The target is a winged helix DNA-binding protein from Planococcaceae.

Target sequence: MDKRIKEAVDLFTDVMIYGTERVIKKVDHPLWNEYSPEQMQMLKFIYKEGTVTSSRLAVLQGVNKSAISNRLKKLLQDELVQIAESKDKRQKLLEITDEGEAKMRQSDAALTAYIEKLMLEQVEDEEIDQFLHIFRKLKDILIIDEV

Starting minibinder sequence: SDLQMMRQMLRILIRVVRRMRERRMPDDEVVQILTAAFVFNFLEFLQNNPHGPSPEFERDLRRFKSSFQELPDEEVNDLRSIERFLRDFERSL

Co-folded model of the target and the binder:
Amino acid sequence: MDKRIKEAVDLFTDVMIYGTERVIKKVDHPLWNEYSPEQMQMLKFIYKEGTVTSSRLAVLQGVNKSAISNRLKKLLQDELVQIAESKDKRQKLLEITDEGEAKMRQSDAALTAYIEKLMLEQVEDEEIDQFLHIFRKLKDILIIDEV
Amino acid sequence: SDLQMMRQMLRILIRVVRRMRERRMPDDEVVQILTAAFVFNFLEFLQNNPHGPSPEFERDLRRFKSSFQELPDEEVNDLRSIERFLRDFERSL
Repeated sequence: MDKRIKEAVDLFTDVMIYGTERVIKKVDHPLWNEYSPEQMQMLKFIYKEGTVTSSRLAVLQGVNKSAISNRLKKLLQDELVQIAESKDKRQKLLEITDEGEAKMRQSDAALTAYIEKLMLEQVEDEEIDQFLHIFRKLKDILIIDEV
Repeated sequence: SDLQMMRQMLRILIRVVRRMRERRMPDDEVVQILTAAFVFNFLEFLQNNPHGPSPEFERDLRRFKSSFQELPDEEVNDLRSIERFLRDFERSL
């Protein structure tokens, strides 16, 4: 076989351990100065769930409710998250707002734009086309189970 | 959390490997698709962890690397063996 699989694992783990800081330092995005990674992750969880309790968020993020309350405070204050109307007043349901969804998409777009710029600077057009062809195959593999 | 991120990364890899095995993908496409799956996992990590890996996540990545590198070449060339490795590693978390 193919020594390329073991090489791919080496490259992947090296990039994950050492490359993340270098990429992050080059992406100059003001959202990452305003909100913590945990707060952005919380926003994505709320978006995916539709409505969600703070207890559920504690499970999803693997922390206690005190930490959830601290992370939620700024998201609520900045109106990225709101309390949904509910018949059951014993638990408050959280939902993402239009501004929260816009911030989430803005964060994703900024990272994507940086990666695209890096690809254009470091990779030939032919190599980009080959990668996109292969990545389409990966997308098809991952999406088939969602039908 | 970093533990949930590691588990999700492994589950994506397991799903990709299982599907390639079911479709009997040629060996050259297997390497290409696995590499793309690694890139996908890295991009997902960047979006959720702009400060880089925690010490715990880094430890698990180093263990993943060393454990995978210890596989015999015959197992690395066999998708069933790779899938078994990934599932065993997930259970060890």

Nothing here was measured in a laboratory: every structure and every effect on binding is a computational prediction.

Trial 1. Can a variant with R19K and R23I out-bind the starting design?

Result: No, it is predicted to tie. Both positions lie in the binder's first helix. Lysine rests against target I141 as arginine did, offering a similar long, positive side chain. R23 only grazes target D140 and I141, and isoleucine finds no lasting partner. The starting design remains the incumbent, the best so far.

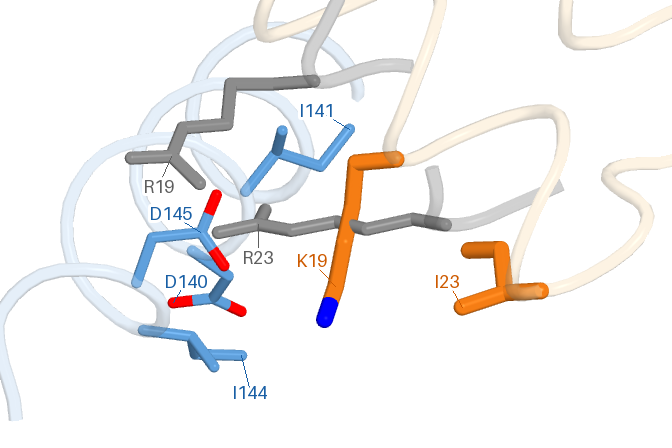
R19K and R23I near target D140 and I141, with old side chains in gray, new ones in orange and target residues in blue. Only one of the repeated predictions is pictured each time, with dashes for its possible hydrogen bonds; a bond that most other predictions lack is treated as absent in the text.

Trial 2. Would you keep a variant with R18M and N77G, or drop it?

Result: Either way; predicted binding doesn't shift. Position 18, in the first helix, has no regular contact with the target as either residue. In the fourth helix, glycine gives up N77's hydrogen bond to the backbone of target D2 and most of its contact with target M1, which suggests that these contribute little. The incumbent stays.

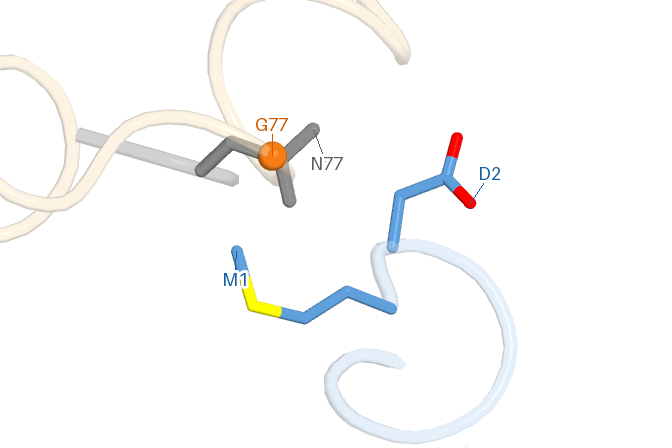
N77G beside target M1 and D2.

Trial 3. Are L43F and N48A together likely to strengthen binding?

Result: No, the prediction is neutral. Both sit in the binder's second helix. Phenylalanine meets target I115 just as leucine did, so the larger hydrophobic group gains no new partner. N48 merely skims target P37, Q41 and K44, and alanine skims only Q41. Neither replacement is carried forward.

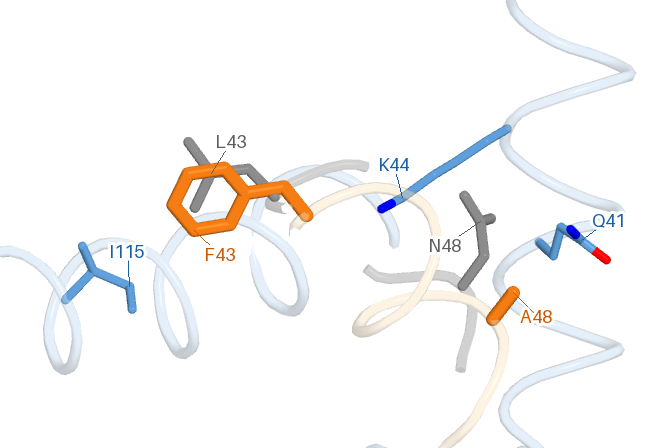
N48A and L43F with target Q41, K44 and I115.

Trial 4. Can the H51F variant out-bind the incumbent?

Result: Yes, it is predicted to. In the loop after the binder's second helix, histidine lies against target P37. Phenylalanine keeps that contact and reaches target I24, W32, M40 and Q41, a largely nonpolar patch that plausibly prefers a greasy ring to a polar one.

The surroundings adjust too. The backbones of binder N48 and G52 form hydrogen bonds to target K48 and T20 respectively, while binder L46 loses touch with target T20, V23 and L111. H51F joins the incumbent.

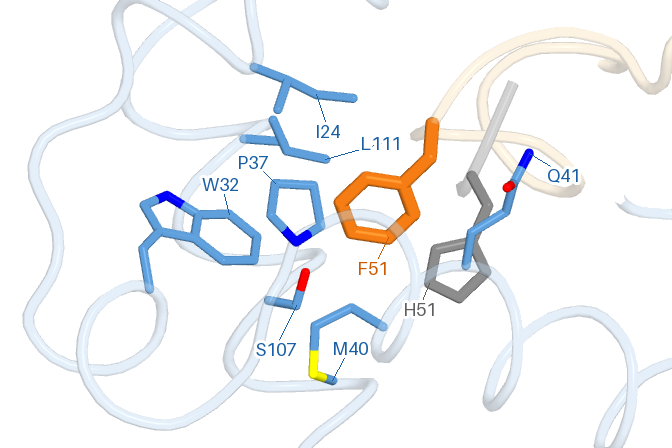
H51F among target I24, W32, P37, M40 and Q41, with the old binder laid onto the new pose.

Trial 5. Would you keep a variant with F42W and N48F, or drop it?

Result: Keep it; predicted binding improves. Both replacements are in the second helix. Tryptophan retains F42's contacts with target V15 and M16, trades F12 for V23, and adds a hydrogen bond to T20, something a phenylalanine ring cannot donate. At position 48, asparagine touched target K48, whereas phenylalanine spreads across K44, F45 and K48, and the backbone hydrogen bond moves from K48 to Q41. The hydrocarbon stems of lysines can make good neighbors for a ring.

Binder L46 regains target T20 and V23, though binder F51 lets go of I24 and Q41. Either replacement could account for the gain, and both are carried forward.

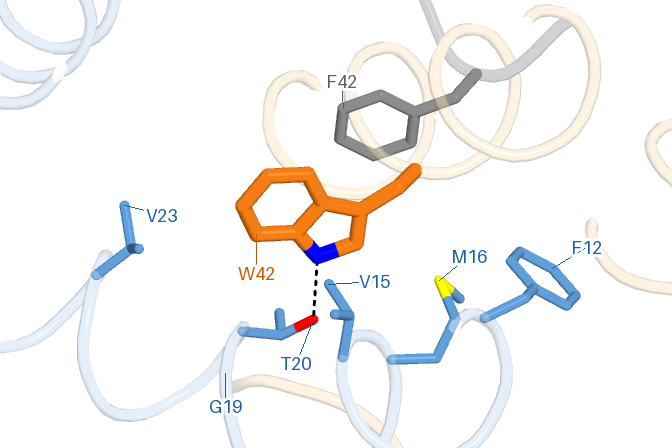
F42W with target F12, V15, M16, T20 and V23.

Trial 6. Is Q47R likely to strengthen binding?

Result: No, it is predicted to be neutral. Near the end of the second helix, glutamine lies against target D108 and L111. Arginine loses those contacts and keeps only the backbone hydrogen bond to target K44. Binder L46 meanwhile picks up target I24 and L111, perhaps offsetting the loss. The incumbent keeps Q47.

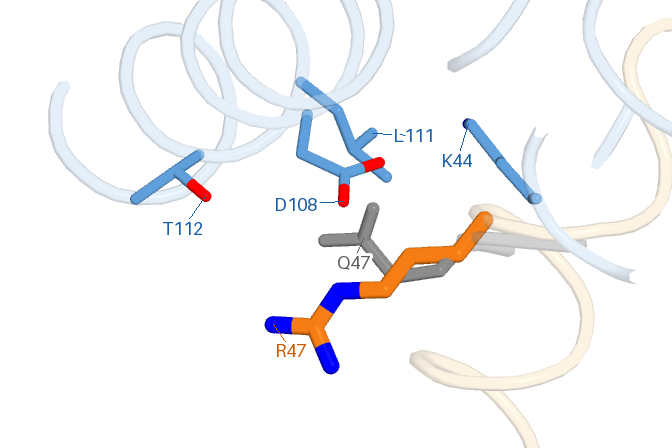
Q47R near target K44, D108 and L111.

Trial 7. Can a variant with L61F and I82D out-bind the incumbent?

Result: No, it is predicted to fall far short. L61, in the binder's third helix, sits against target M16 and I17, while I82, in the fifth, only brushes target I5. The variant cannot be placed reliably on the target, so its contacts offer no explanation. A ring might crowd the leucine's site, or a charge at position 82 might unsettle the binder's fold. Both replacements are discarded.

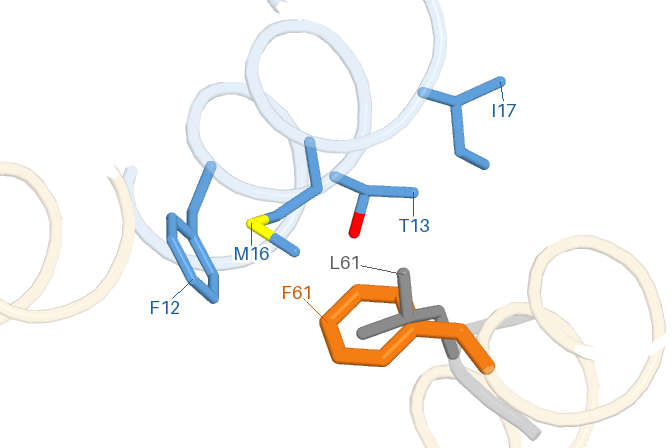
L61F near target F12, T13, M16 and I17.

Trial 8. Would you keep a variant with F38M and Q47R, or drop it?

Result: Either way; computed binding holds level. In the middle of the second helix, methionine covers target A8, V9 and F12 as phenylalanine did, suggesting that a flexible hydrophobic side chain can stand in for the ring. This time R47 forms a salt bridge with target D108 and keeps the contact with L111, yet the variant gains nothing overall. The incumbent is unchanged.

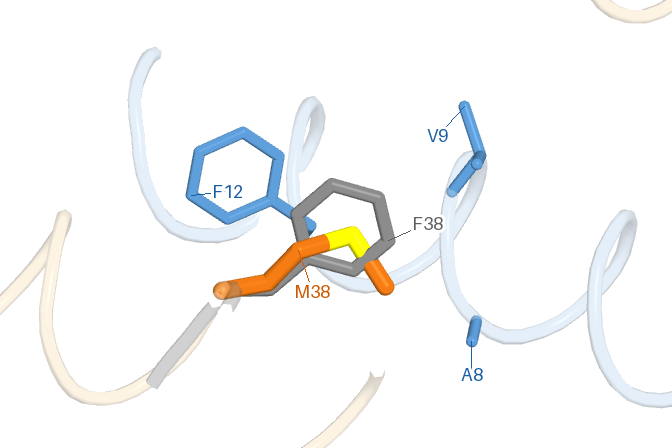
F38M against target A8, V9 and F12.

Trial 9. Are E58L and F68K together likely to strengthen binding?

Result: No, they are predicted to weaken it severely. Both lie in the third helix, where E58 touches target I17 and F68 covers target I5, K6 and V9. No trustworthy bound arrangement emerges for the variant. Lysine would bring a positive charge to a mostly hydrophobic spot beside target K6, a plausible cause, although E58L cannot be excluded. Neither is kept.

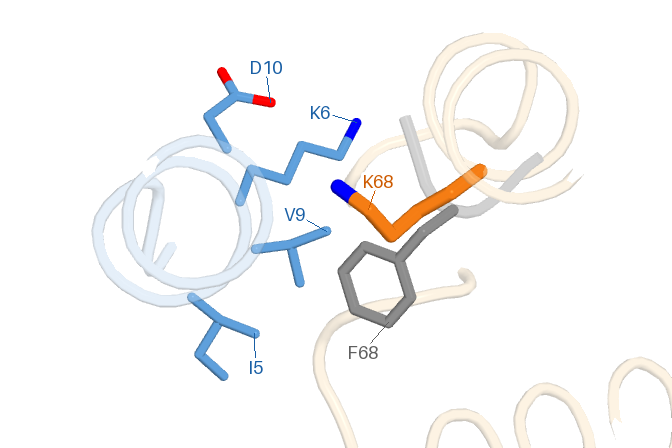
F68K near target I5, K6, V9 and D10, with the variant laid onto the earlier design's pose.

Trial 10. Can a variant with V16W and F68I out-bind the incumbent?

Result: No, its predicted binding is much weaker. In the first helix, tryptophan touches the same target residues as valine, L138 and L142. Nearby, binder I33 loses target K137 and I141, and binder M9 loses target M16, so the added bulk may be wedging the surfaces apart.

At position 68, isoleucine holds target V9 but misses I5 and K6, and a new salt bridge from binder E44 to target K48 does not rescue the variant. Both trials that replace F68 fare badly, which hints that the ring matters, though each includes another replacement. The incumbent stands.

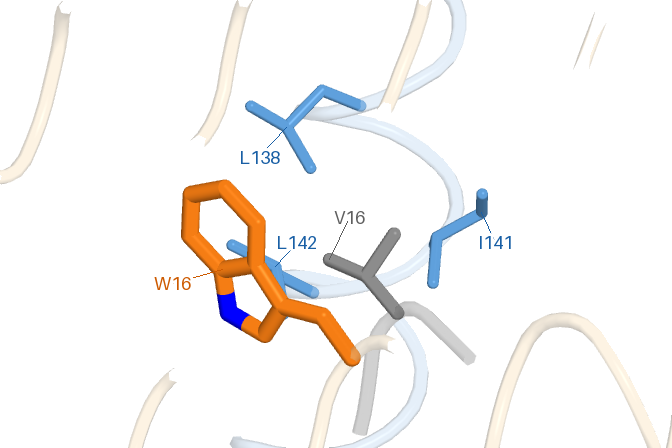
V16W beside target L138, I141 and L142.

Trial 11. Would you keep a variant with R19Y and Q47Y, or drop it?

Result: Keep it; binding is expected to improve. In the first helix, Y19 stays against target I141 but gives up the hydrogen bond that arginine makes to that residue's backbone in the incumbent. In the second helix, Y47 preserves the backbone hydrogen bond to target K44 and the contact with D108. It trades L111 for contact with K44 and adds a hydrogen bond to D108.

Tyrosine seems suited to this mixed site, offering a ring to the lysine's stem and a hydroxyl to the acid. This trial alone cannot divide the credit, and both tyrosines enter the incumbent.

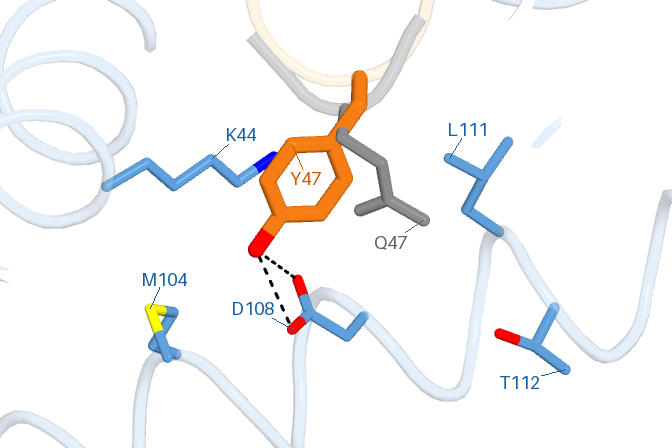
Q47Y among target K44, M104, D108 and L111.

Trial 12. Are F45W and F48D together likely to strengthen binding?

Result: No, the prediction is that they weaken it. In the second helix, W45 meets target M16 and T20 just as phenylalanine did. D48 forms a salt bridge with target K48 but gives up the ring's spread over K44, F45 and K48, and binder Y47 also loses some contact with K44. An exposed charge pair may be poor payment for that buried surface, though the bulkier W45 could share the blame. Both are dropped.

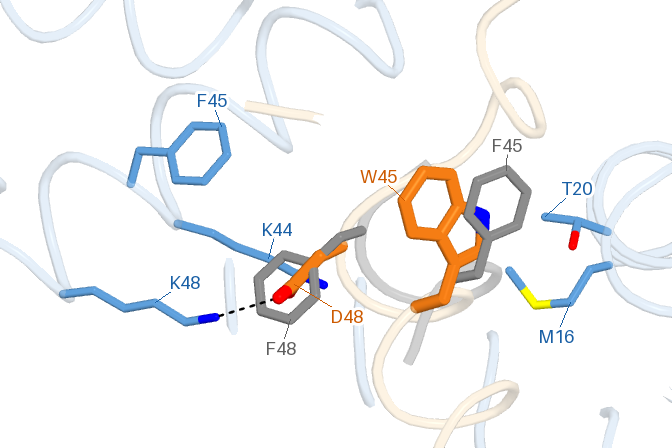
F48D and F45W with target M16, T20, K44, F45 and K48.

Trial 13. Can the Y47R variant out-bind the incumbent?

Result: No, it falls short in the prediction. Arginine keeps the backbone hydrogen bond to target K44 and forms a salt bridge with D108, but loses the ring's close fit against both. This lone replacement shows tyrosine to be favored over arginine here. Since arginine earlier tied with glutamine, Q47Y probably supplied at least part of the gain in trial 11. Y47 stays.

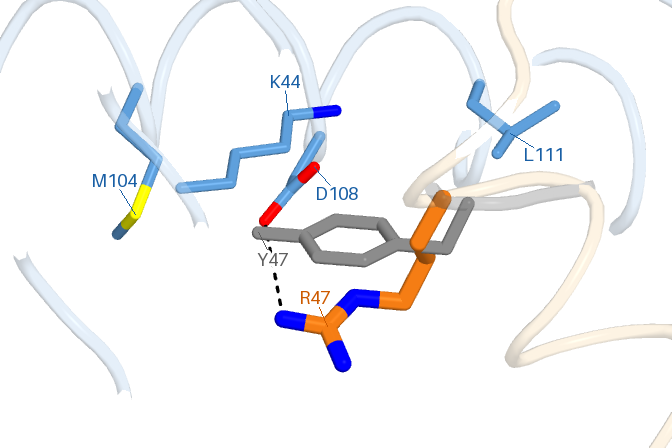
Y47R near target K44, M104, D108 and L111.

Trial 14. Would you keep a variant with E29D and R62G, or drop it?

Result: Either way; modelled binding is about the same. Early in the second helix, the shorter aspartate preserves glutamate's salt bridge with target K137. In the third helix, glycine removes R62's contact with target I17 and its hydrogen bond to Y18. Those may be dispensable, or offset by small gains such as binder L61 reaching target T13. The incumbent carries on.

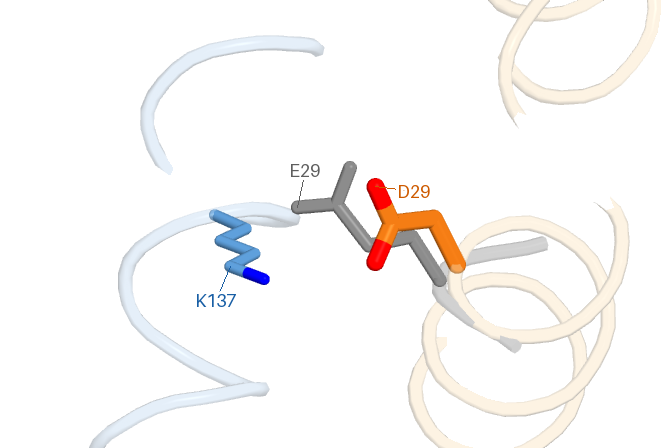
E29D beside target K137.

Trial 15. Are D27E and Q69M together likely to strengthen binding?

Result: No, they are predicted to make little difference. At the start of the second helix, either acid touches target M1. In the third helix, methionine loses Q69's side-chain hydrogen bonds to target D10 and the backbone of K6, but lies along K6, V9 and D10 and keeps its own backbone bond to K6. Nonpolar contact may roughly repay the lost bonds. Neither replacement is adopted.

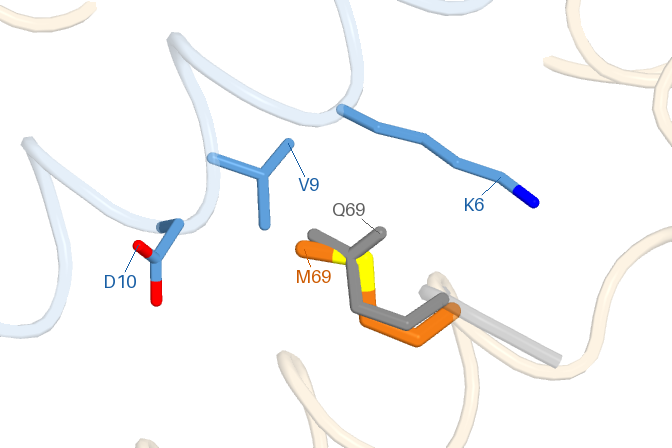
Q69M with target K6, V9 and D10.

Trial 16. Can the V30A variant out-bind the incumbent?

Result: No, the prediction is a tie. Valine, in the second helix, rests on target M1, which the smaller alanine hardly reaches. Contact with this end of the target chain again appears to count for little, and V30 stays.

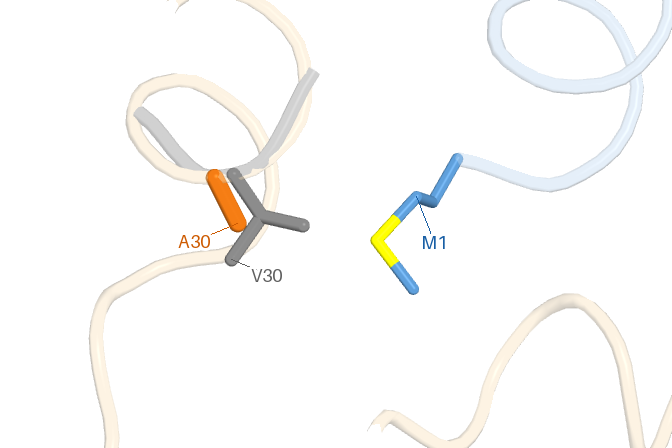
V30A next to target M1.

The best design overall comes from trial 11. It carries R19Y, F42W, Q47Y, N48F and H51F, and is predicted to bind far better than the starting design, with a confidently modelled interface.

Final sequence: SDLQMMRQMLRILIRVVRYMRERRMPDDEVVQILTAAFVFNWLEFLYFNPFGPSPEFERDLRRFKSSFQELPDEEVNDLRSIERFLRDFERSL

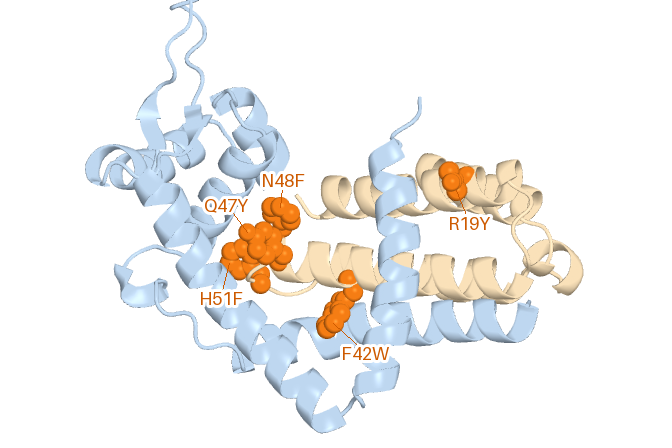
The final complex, with the target in pale blue, the binder in pale orange and side chains that differ from the start as orange spheres.

What does this target want from a binder? The predictions favor aromatic side chains along the later part of the binder's second helix and the following loop. The clearest cases are phenylalanine at 51, by target P37, and tyrosine at 47, against target K44 and D108. Tryptophan at 42, over target V15, M16 and V23 and bonded to T20, and phenylalanine at 48, across target K44, F45 and K48, are favored as a pair. Y19 has no demonstrated benefit of its own.

The predictions also favor preserving the existing hydrophobic contacts: a compact V16 by target L138, L61 against target M16 and I17, and F68 over target I5, K6 and V9, although these were only changed in paired replacements. Position 38 accepts methionine or phenylalanine, and binder positions 27, 29, 30, 62, 69 and 77 tolerate the replacements tried.

The predictions discourage trading the rings at 47 or 48 for salt bridges. They also suggest caution with extra bulk at 16, 45 or 61, and with a charge at 68 or 82.